Engineer: A leucine stands out at this site, on a helical surface otherwise rich in charged side chains. The target is a methyl-accepting transducer domain-containing protein from Silvanigrellales, and the binder is an 89-residue minibinder.

Target sequence: MNDANAKILENNLESILSHFVTSEKNVDELSSSLAKIEKMIFTVRDISTKTDLLSLNASIEAVRAGQSGKGFAVVADEVARLAEKTQDSISEIETAVDSFKDGFENFKEFFLKSKELIKDVVDKNK

Starting binder: MRRRRRRRRRRRRRRRRRFRRLFRRIRRPIRRNRRKGGNPKGLFDDIIELAREEIETTSDDEDKEELEEVAEVAEEAKENAEKQEEALE

Structure prediction before any mutation:
């Protein structure tokens, strides 16, 4: 390999390594976004669980009120059904996010290993 | 690290399913009572017993607080029904 070709190879290897450094920032941002999504899942699930509890307690009061509470009881049942549907939806989202996390952890391991390999090649080529 | 995270997710899911089943266990007789009418004080006693039984087997402090709230609401509903009967006499 002549001097011009060796310089082109060196420049290309340095450019590849620079792209890995830039990509690390993007990986970190994805990690942060994933953590925010998990926090939002926890928050929505907490809200729906508390809504379910509130509707249960409302149903108990509706029984005490007898005939006067029958309309209130219907509303409480509808709120309970909505809370249960919300819990089901968030469980589906949580499952999808868990699958993504597993794939993303594998990607991070592969990414880190690939960066180390390129760095070693660059260092040996200097 | 992946095994530990998977075990934690499984435990949280089991806890959530157990809690939802308890709420359904309480709701079912409430709905039956509403269709047939009346204000059965025995139903409030059953709700109190179910909530307190579950409290004894629950280690999560937030879950205990929620179950205590259910028991308290049922206790107050029972007491108010008793006062209402006494006032009519």
């Amino acid at each position: 390999m002549n001097d011009a070709n060796a310089k082109i190879l060196e420049n290309n290897l340095e450019s590849i390594l620079s792209h890995f450094v830039t990509s690390e920032k993007n990986v970190d941002e994805l990690s942060s976004s994933l953590a925010k999504i998990e926090k939002m899942i926890f928050t929505v699930r907490d809200i729906s669980t508390k809504t379910d509890l509130l509707s249960l307690n409302a149903s108990i009061e509706a029984v005490r009120a007898g005939q006067s509470g029958k309309g209130f009881a219907v509303v409480a049942d509808e709120v309970a059904r909505l809370a249960e549907k919300t819990q089901d939806s968030i469980s589906e989202i949580e499952t999808a996010v868990d699958s993504f996390k597993d794939g993303f952890e594998n990607f991070k391991e592969f990414f880190l290993k690939s960066k180390e390999l390129i760095k070693d090649v660059v260092d040996k080529n200097k | 690290m992946r095994r530990r995270r998977r075990r934690r997710r499984r435990r949280r899911r089991r806890r959530r399913r157990r809690f939802r089943r308890l709420f359904r266990r309480i709701r079912r007789p409430i709905r039956r009572n509403r269709r047939k009418g009346g204000n059965p004080k025995g139903l409030f006693d059953d709700i109190i017993e179910l909530a307190r039984e579950e409290i004894e087997t629950t280690s999560d402090d937030e879950d205990k607080e929620e179950l205590e709230e259910v028991a308290e609401v049922a206790e107050e509903a029972k007491e108010n029904a008793e006062k209402q009967e006494e006032a009519l006499e």

Analyst: That is the target's Leu56, which meets the binder's Phe23, Ile26, Arg27 and Val70. The binder's first helix is rich in arginines that pair with target acids, while its second and third helices add packing. All structures and outcomes here are computed, not measured, and may be mistaken.

Engineer: The first trial combines Arg20→Leu and Glu62→Asp. Does it bind more poorly than the parent sequence, our best design so far?

Analyst: Yes, predicted binding is weaker. In the first helix, Arg20 forms a salt bridge with target Asp88 and a hydrogen bond with Gln87; leucine keeps only the packing against Gln87. In the third helix, the shorter Asp62 loses the bridge to target Lys50. Binder Phe19 gains contact with target Thr49, while Ile30 loses target Val63. The lost polar pairs probably matter, but either mutation could be responsible.

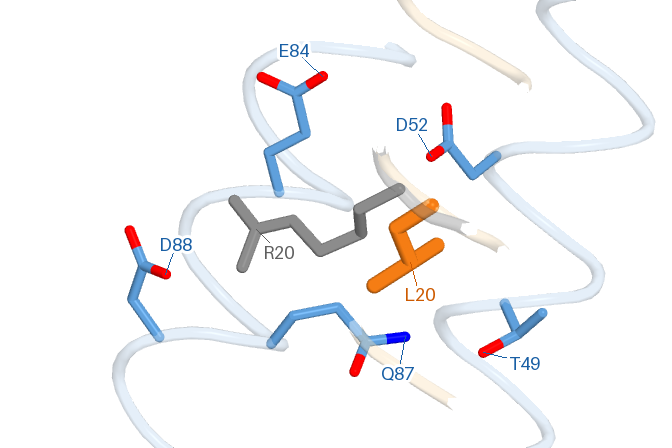
Arg20→Leu near target Glu84, Gln87 and Asp88, with the old side chain gray, the new one orange and target residues blue. Throughout, dashed lines are the polar contacts of just the one model drawn; only those that persist from model to model count as bonds in the text.

Engineer: Would Asn80→Thr strengthen the grip?

Analyst: No, modelled binding stays roughly where it is. This third-helix position still packs against target Arg64, and the threonine adds a hydrogen bond to it. Elsewhere, hydrogen bonds to target Asn106 and Gln87 disappear, perhaps offsetting that gain. The parent sequence stays.

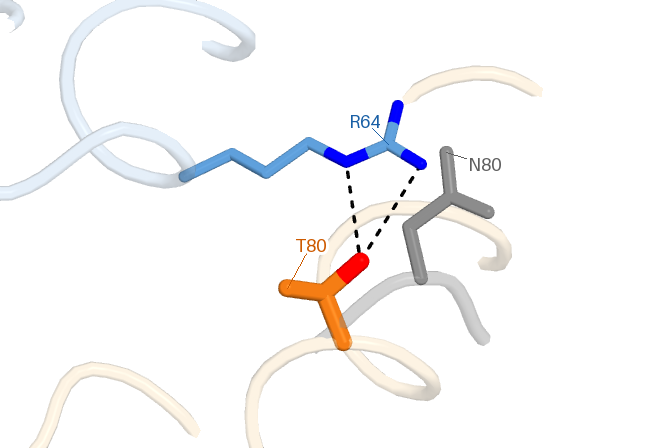
Asn80→Thr beside target Arg64.

Engineer: Characterise Arg27→Ile together with Glu66→Tyr.

Analyst: Strongly unfavourable in the prediction, with no reliable bound arrangement. The first helix's Arg27 bridges to target Asp52, hydrogen-bonds to its backbone and to Ser55, and lies against Leu56. Isoleucine cannot supply those polar bonds. Tyrosine also puts a bulky ring where the third helix meets target Leu53, so the blame cannot be assigned.

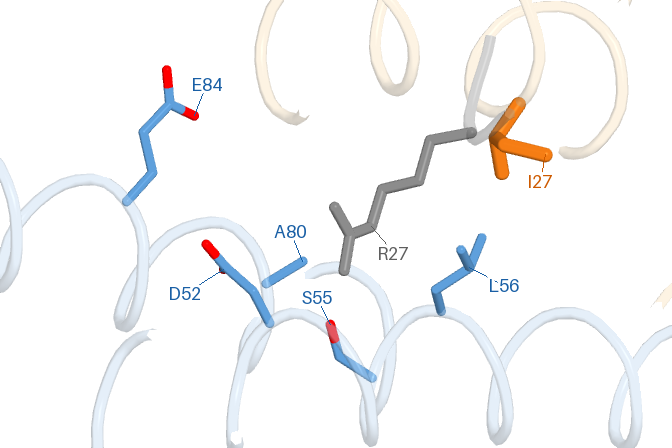
Arg27→Ile near target Asp52, Ser55 and Leu56.

Engineer: Is Arg34→His a poorer binder than the parent sequence?

Analyst: Yes, it is predicted to be far poorer, and its placement on the target becomes uncertain. Arg34, late in the first helix, rests on target Ala73 and pairs with Asp77. Histidine is shorter and mostly uncharged, so it probably cannot replace that reach and charge.

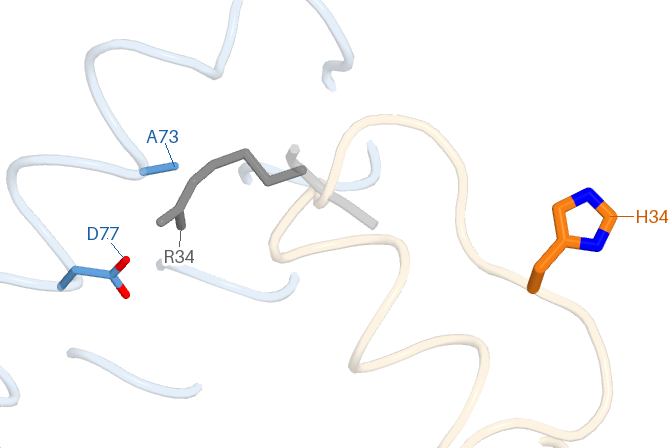
Arg34→His laid onto the earlier design's pose, with target Ala73 and Asp77.

Engineer: Would Ala77→Leu tighten binding?

Analyst: No, the computed grip weakens greatly, and no dependable complex emerges. The third helix's Ala77 packs against target Arg64. A branched, greasy side chain may fit badly beside that charged residue, though the contacts do not establish the cause.

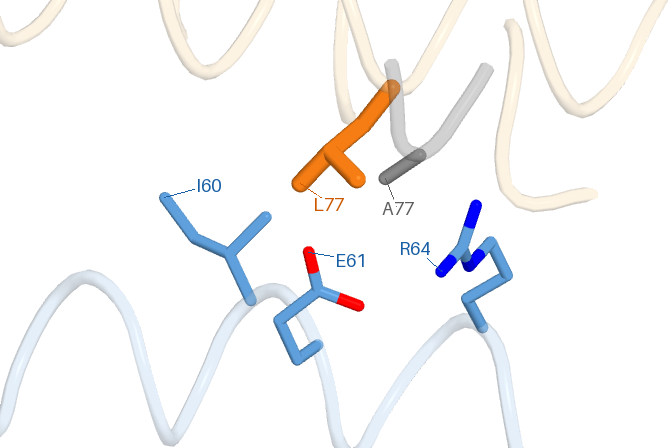
Ala77→Leu near target Ile60, Glu61 and Arg64.

Engineer: What is the effect of Arg12→Asp with Glu66→Gln?

Analyst: Favourable: predicted binding improves, and this becomes the parent sequence. Gln66 packs on target Leu53 just as glutamate does. Asp12, in the first helix, gives up the bridge to target Glu94, and the bridges from binder Arg13 to target Asp98 and binder Glu62 to target Lys50 go too. The contacts do not explain the gain. A neutral amide may suit the leucine better, or aspartate may ease repulsion among the binder's arginines, but neither mutation is isolated.

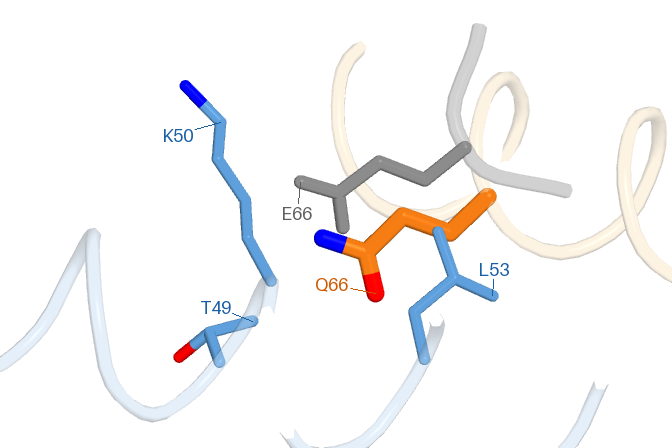
Glu66→Gln near target Thr49, Lys50 and Leu53.

Engineer: Does Ile30→Glu with Asn33→Leu bind less well than that new parent sequence?

Analyst: Yes, far less well by prediction, with no trustworthy placement. Both sit in the first helix, where Ile30 packs on target Ser59 and Asn33 only grazes Val63. Putting a charge into a largely nonpolar patch is a plausible cause, although the leucine may contribute.

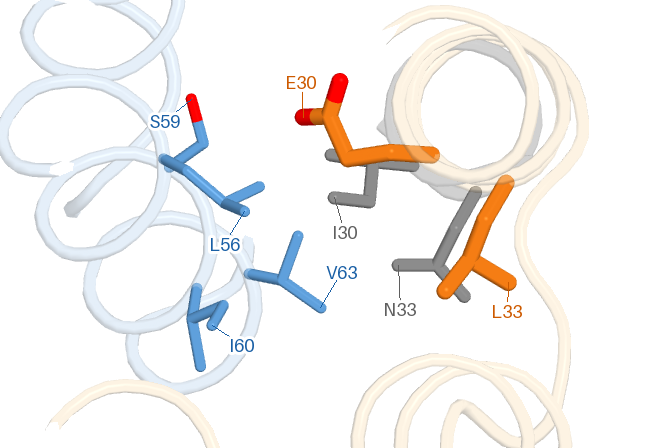
Ile30→Glu and Asn33→Leu near target Leu56, Ser59, Ile60 and Val63.

Engineer: Would Arg20→Ser strengthen the hold?

Analyst: No, the modelled hold is much weaker. Arg20 lies along target Glu84 and Gln87, hydrogen-bonds to Gln87 and pairs with Asp88. Serine makes no lasting contact, and binder Arg5 also loses its bridge to target Asp102. Taken with the leucine variant, this suggests the position needs both length and positive charge.

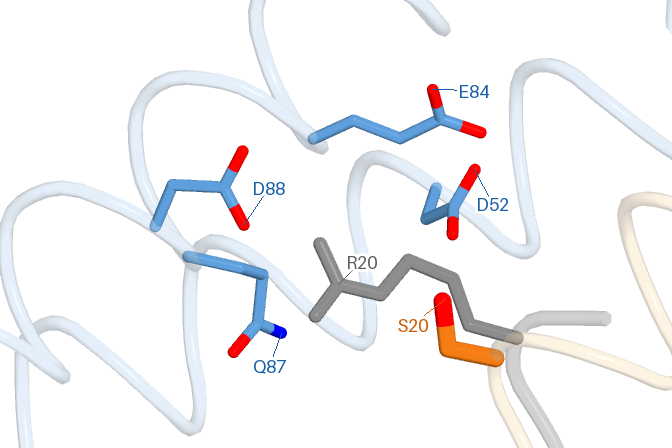
Arg20→Ser near target Glu84, Gln87 and Asp88.

Engineer: Characterise Met1→Ser with Val73→Ser.

Analyst: Neutral: predicted binding is essentially unaltered, so neither is kept. The binder's first residue has no regular target contact in either form. In the third helix, Val73 touches target Asn57 and Ile60, and serine keeps only Asn57. Binder Phe44 and Ile47 cover Ile60 in the starting design, which may make valine's share dispensable.

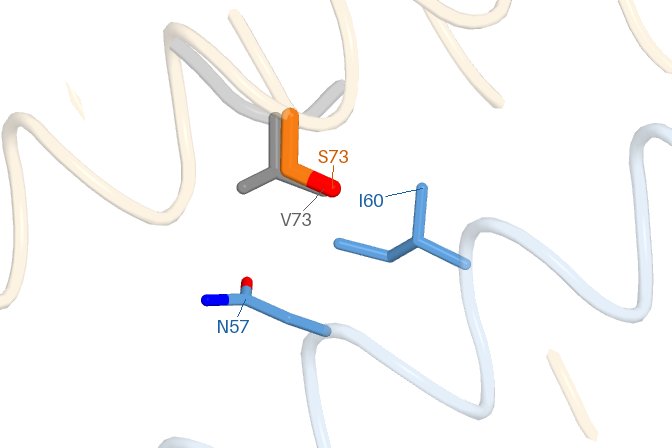
Val73→Ser beside target Asn57 and Ile60.

Engineer: Does Met1→Ser with Phe44→Met bind more poorly?

Analyst: No, computed binding is comparable. The second helix's Phe44 packs against target Ile60, Val63 and Arg64. Methionine loses Arg64 but still covers the hydrophobic pair, which seems to be enough. Ser1 stays uninvolved, and the parent sequence stands.

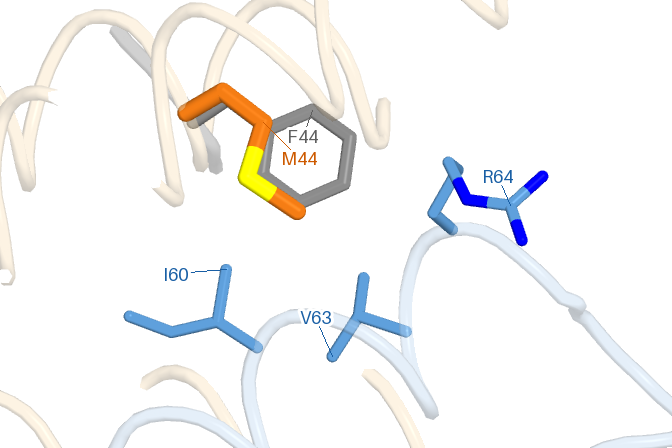
Phe44→Met near target Ile60, Val63 and Arg64.

Engineer: Would Pro29→Lys improve the grip?

Analyst: Yes, it strengthens predicted binding and is carried into the parent sequence. Neither residue makes steady contact with the target, so the explanation is probably indirect. Proline interrupts a helix's backbone hydrogen bonding, and lysine may steady the first helix between Arg27 and Ile30, which both meet the target.

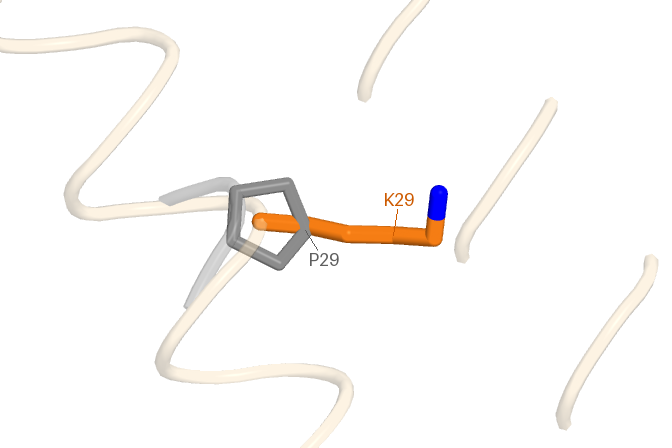
Pro29→Lys, with no target residue close enough to be drawn.

Engineer: What does Val73→Ala do on that background?

Analyst: Little: expected binding is about the same, and it is not adopted. Like serine, alanine keeps target Asn57 and lets go of Ile60. Binder Glu69 loses its hydrogen bond to Asn57, while binder Gln84 gains one to target Arg64, a roughly even exchange.

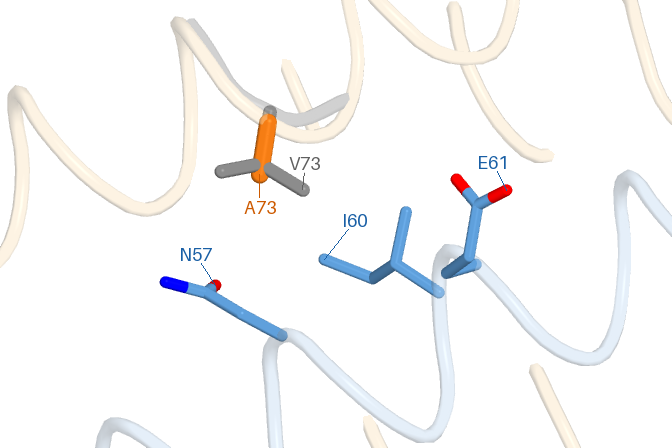
Val73→Ala near target Asn57, Ile60 and Glu61.

Engineer: With Lys29 in place, does Met1→Ser plus Val73→Ser bind less well?

Analyst: No, the prediction is again comparable, leaving the parent sequence unchanged. Ser73 touches target Asn57 without reaching Ile60, and Glu69's hydrogen bond goes. Binder Arg9 gains a bridge to target Glu38 but also approaches the like-charged Lys101. Position 73 appears to tolerate small side chains, polar or not.

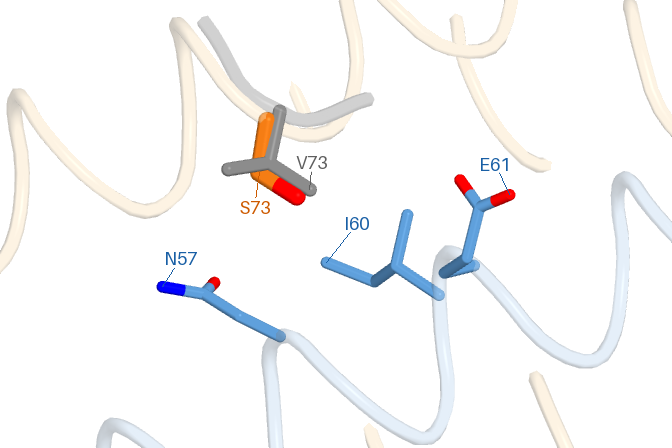
Val73→Ser near target Asn57, Ile60 and Glu61.

Engineer: Would Glu76→Ala strengthen binding?

Analyst: No, modelled binding barely moves, and the mutation is dropped. Neither side chain at this third-helix position engages the target, so removing the charge has no pairing to disturb.

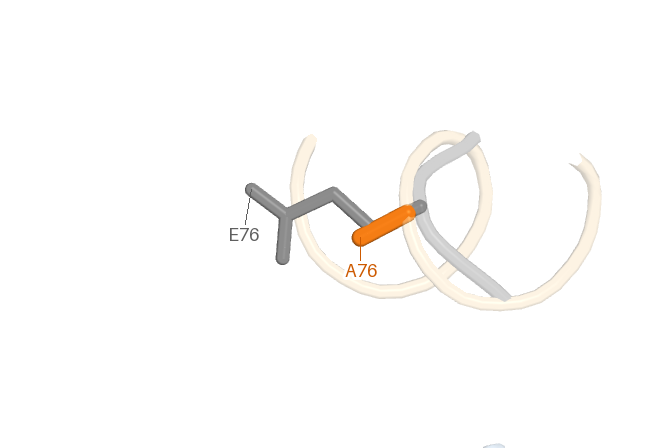
Glu76→Ala, with no target residue near enough to show.

Engineer: Characterise Met1→Ser with Lys64→Ile.

Analyst: Neutral in the prediction, so neither carries forward. The binder's first residue and its third-helix position 64 both lack a steady target contact, before and after. The added hydrophobic side chain apparently finds nothing on the target to cover.

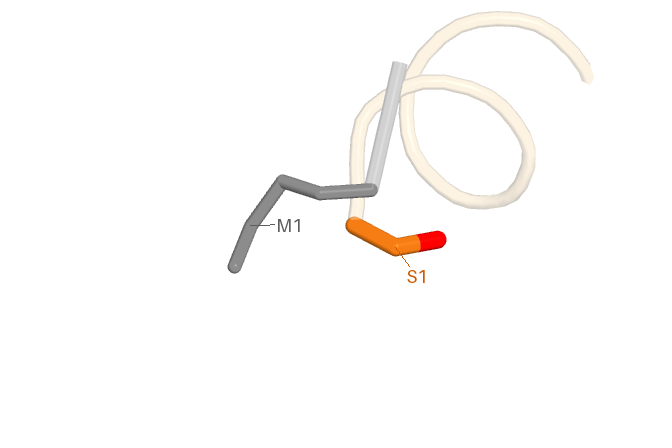
Met1→Ser, with no target residue within drawing range.

Engineer: Is Phe23→Tyr with Arg27→Gln weaker than the parent sequence?

Analyst: Yes, it is computed to be weaker. In the first helix, tyrosine preserves phenylalanine's packing on target Asp52, Leu53 and Leu56. Gln27 keeps Leu56 and finds a hydrogen bond to Ser59, but loses arginine's bonds to Asp52 and Ser55 and its contact with Ala80. Salt bridges also shift near the binder's N-terminus. Both variants lacking Arg27 fare worse, which points to that arginine, although each carries another mutation.

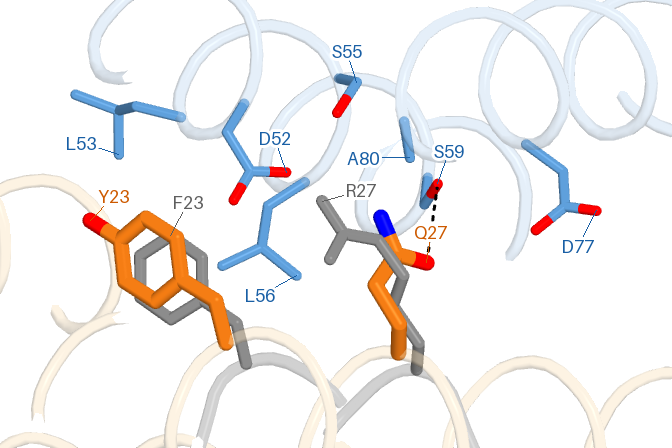
Phe23→Tyr and Arg27→Gln near target Asp52, Leu53, Ser55, Leu56 and Ser59.

Engineer: Would Phe19→Leu with Glu76→Ala give a firmer grip?

Analyst: No, the predicted grip is much the same, and the parent sequence stays. Neither position 19, in the first helix, nor position 76 holds the target consistently. Binder Arg9 gains a bridge to target Glu38, while Arg16 loses its bridge to target Glu94. Contacts from binder Arg20 and Phe23 also thin a little, with no evident net cost.

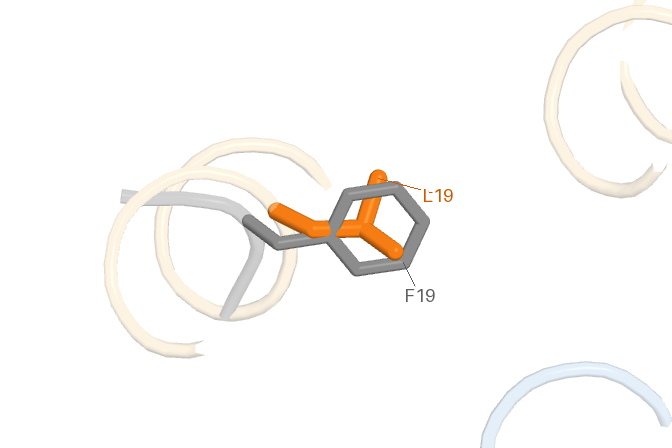
Phe19→Leu, with no target residue close enough to appear.

Engineer: What is the effect of Gln66→Arg with Ala77→Glu?

Analyst: Neutral: modelled binding is about level, so neither is retained. Arg66 keeps target Leu53 and reaches Thr49. Glu77 forms a salt bridge with target Arg64 and packs on Ile60 and Glu61, though Glu61 shares its charge. Meanwhile binder Arg34 loses target Ala73 and Asp77, so gains and losses may cancel. Since glutamate fits here, size alone is unlikely to explain the leucine result at position 77.

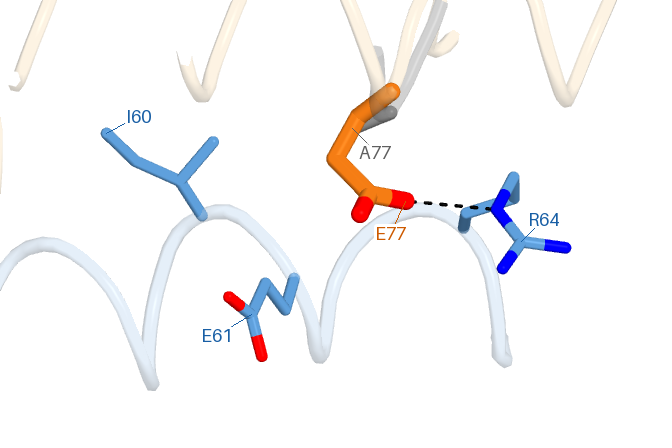
Ala77→Glu near target Ile60, Glu61 and Arg64.

Engineer: Does Glu76→Ala with Glu86→Ala bind more poorly?

Analyst: No, expected binding is comparable, and the parent sequence is kept. Both third-helix positions lack steady target contacts as glutamate or alanine, so these charges seem to contribute little to the interface.

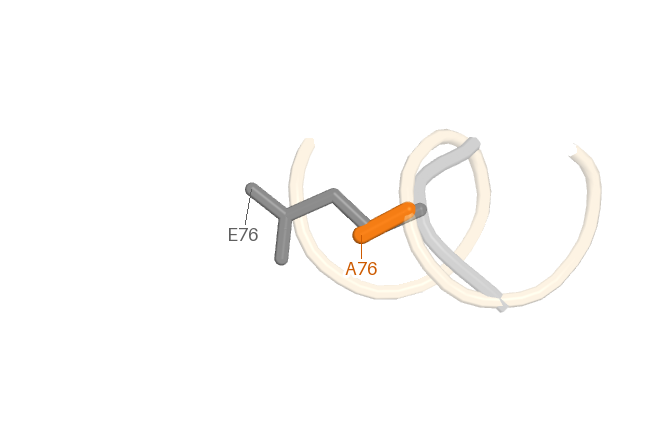
Glu76→Ala, with no neighbouring target residue to draw.

Engineer: Which design is best overall?

Analyst: The one carrying Arg12→Asp, Pro29→Lys and Glu66→Gln. It is predicted to bind better than the start, with a confidently modelled interface.

Final binder: MRRRRRRRRRRDRRRRRRFRRLFRRIRRKIRRNRRKGGNPKGLFDDIIELAREEIETTSDDEDKEQLEEVAEVAEEAKENAEKQEEALE

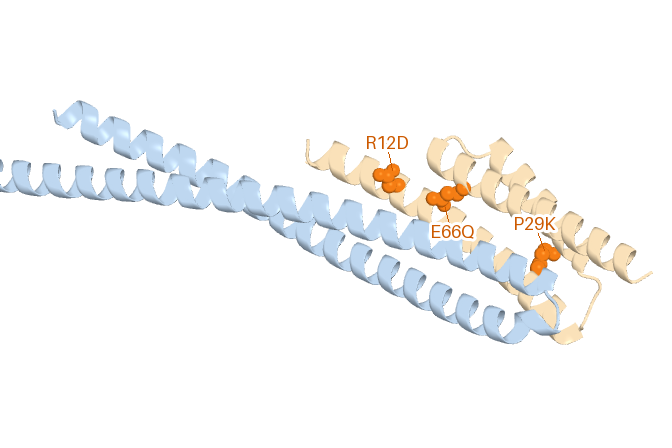
The whole final complex, with the target pale blue, the binder pale orange and side chains that differ from the start as orange spheres.

Engineer: What does this target want from a binder?

Analyst: The predictions favour long, positive side chains facing its acids: binder Arg20 at target Gln87 and Asp88, Arg34 at Asp77, and probably Arg27 at Asp52 and Ser55. Arginines near the binder's N-terminus add pairings with target Glu94, Asp98, Asp102 and Glu105, though position 12 can do without one.

They also favour hydrophobic cover for target Leu53, Leu56, Ile60 and Val63, supplied by binder Phe23, Ile26, Ile30, Leu43, Phe44, Ile47 and Val70. Methionine serves at position 44, small residues suffice at 73, and the best design has glutamine at 66. Lysine is favoured over proline at 29, probably for the helix's sake.

The predictions argue against shortening or neutralising the arginines at 20, 27 and 34, against leucine at 77 and, less certainly, against a charge at 30. An extra polar bond to target Arg64 brings no clear predicted gain in the variants that form one.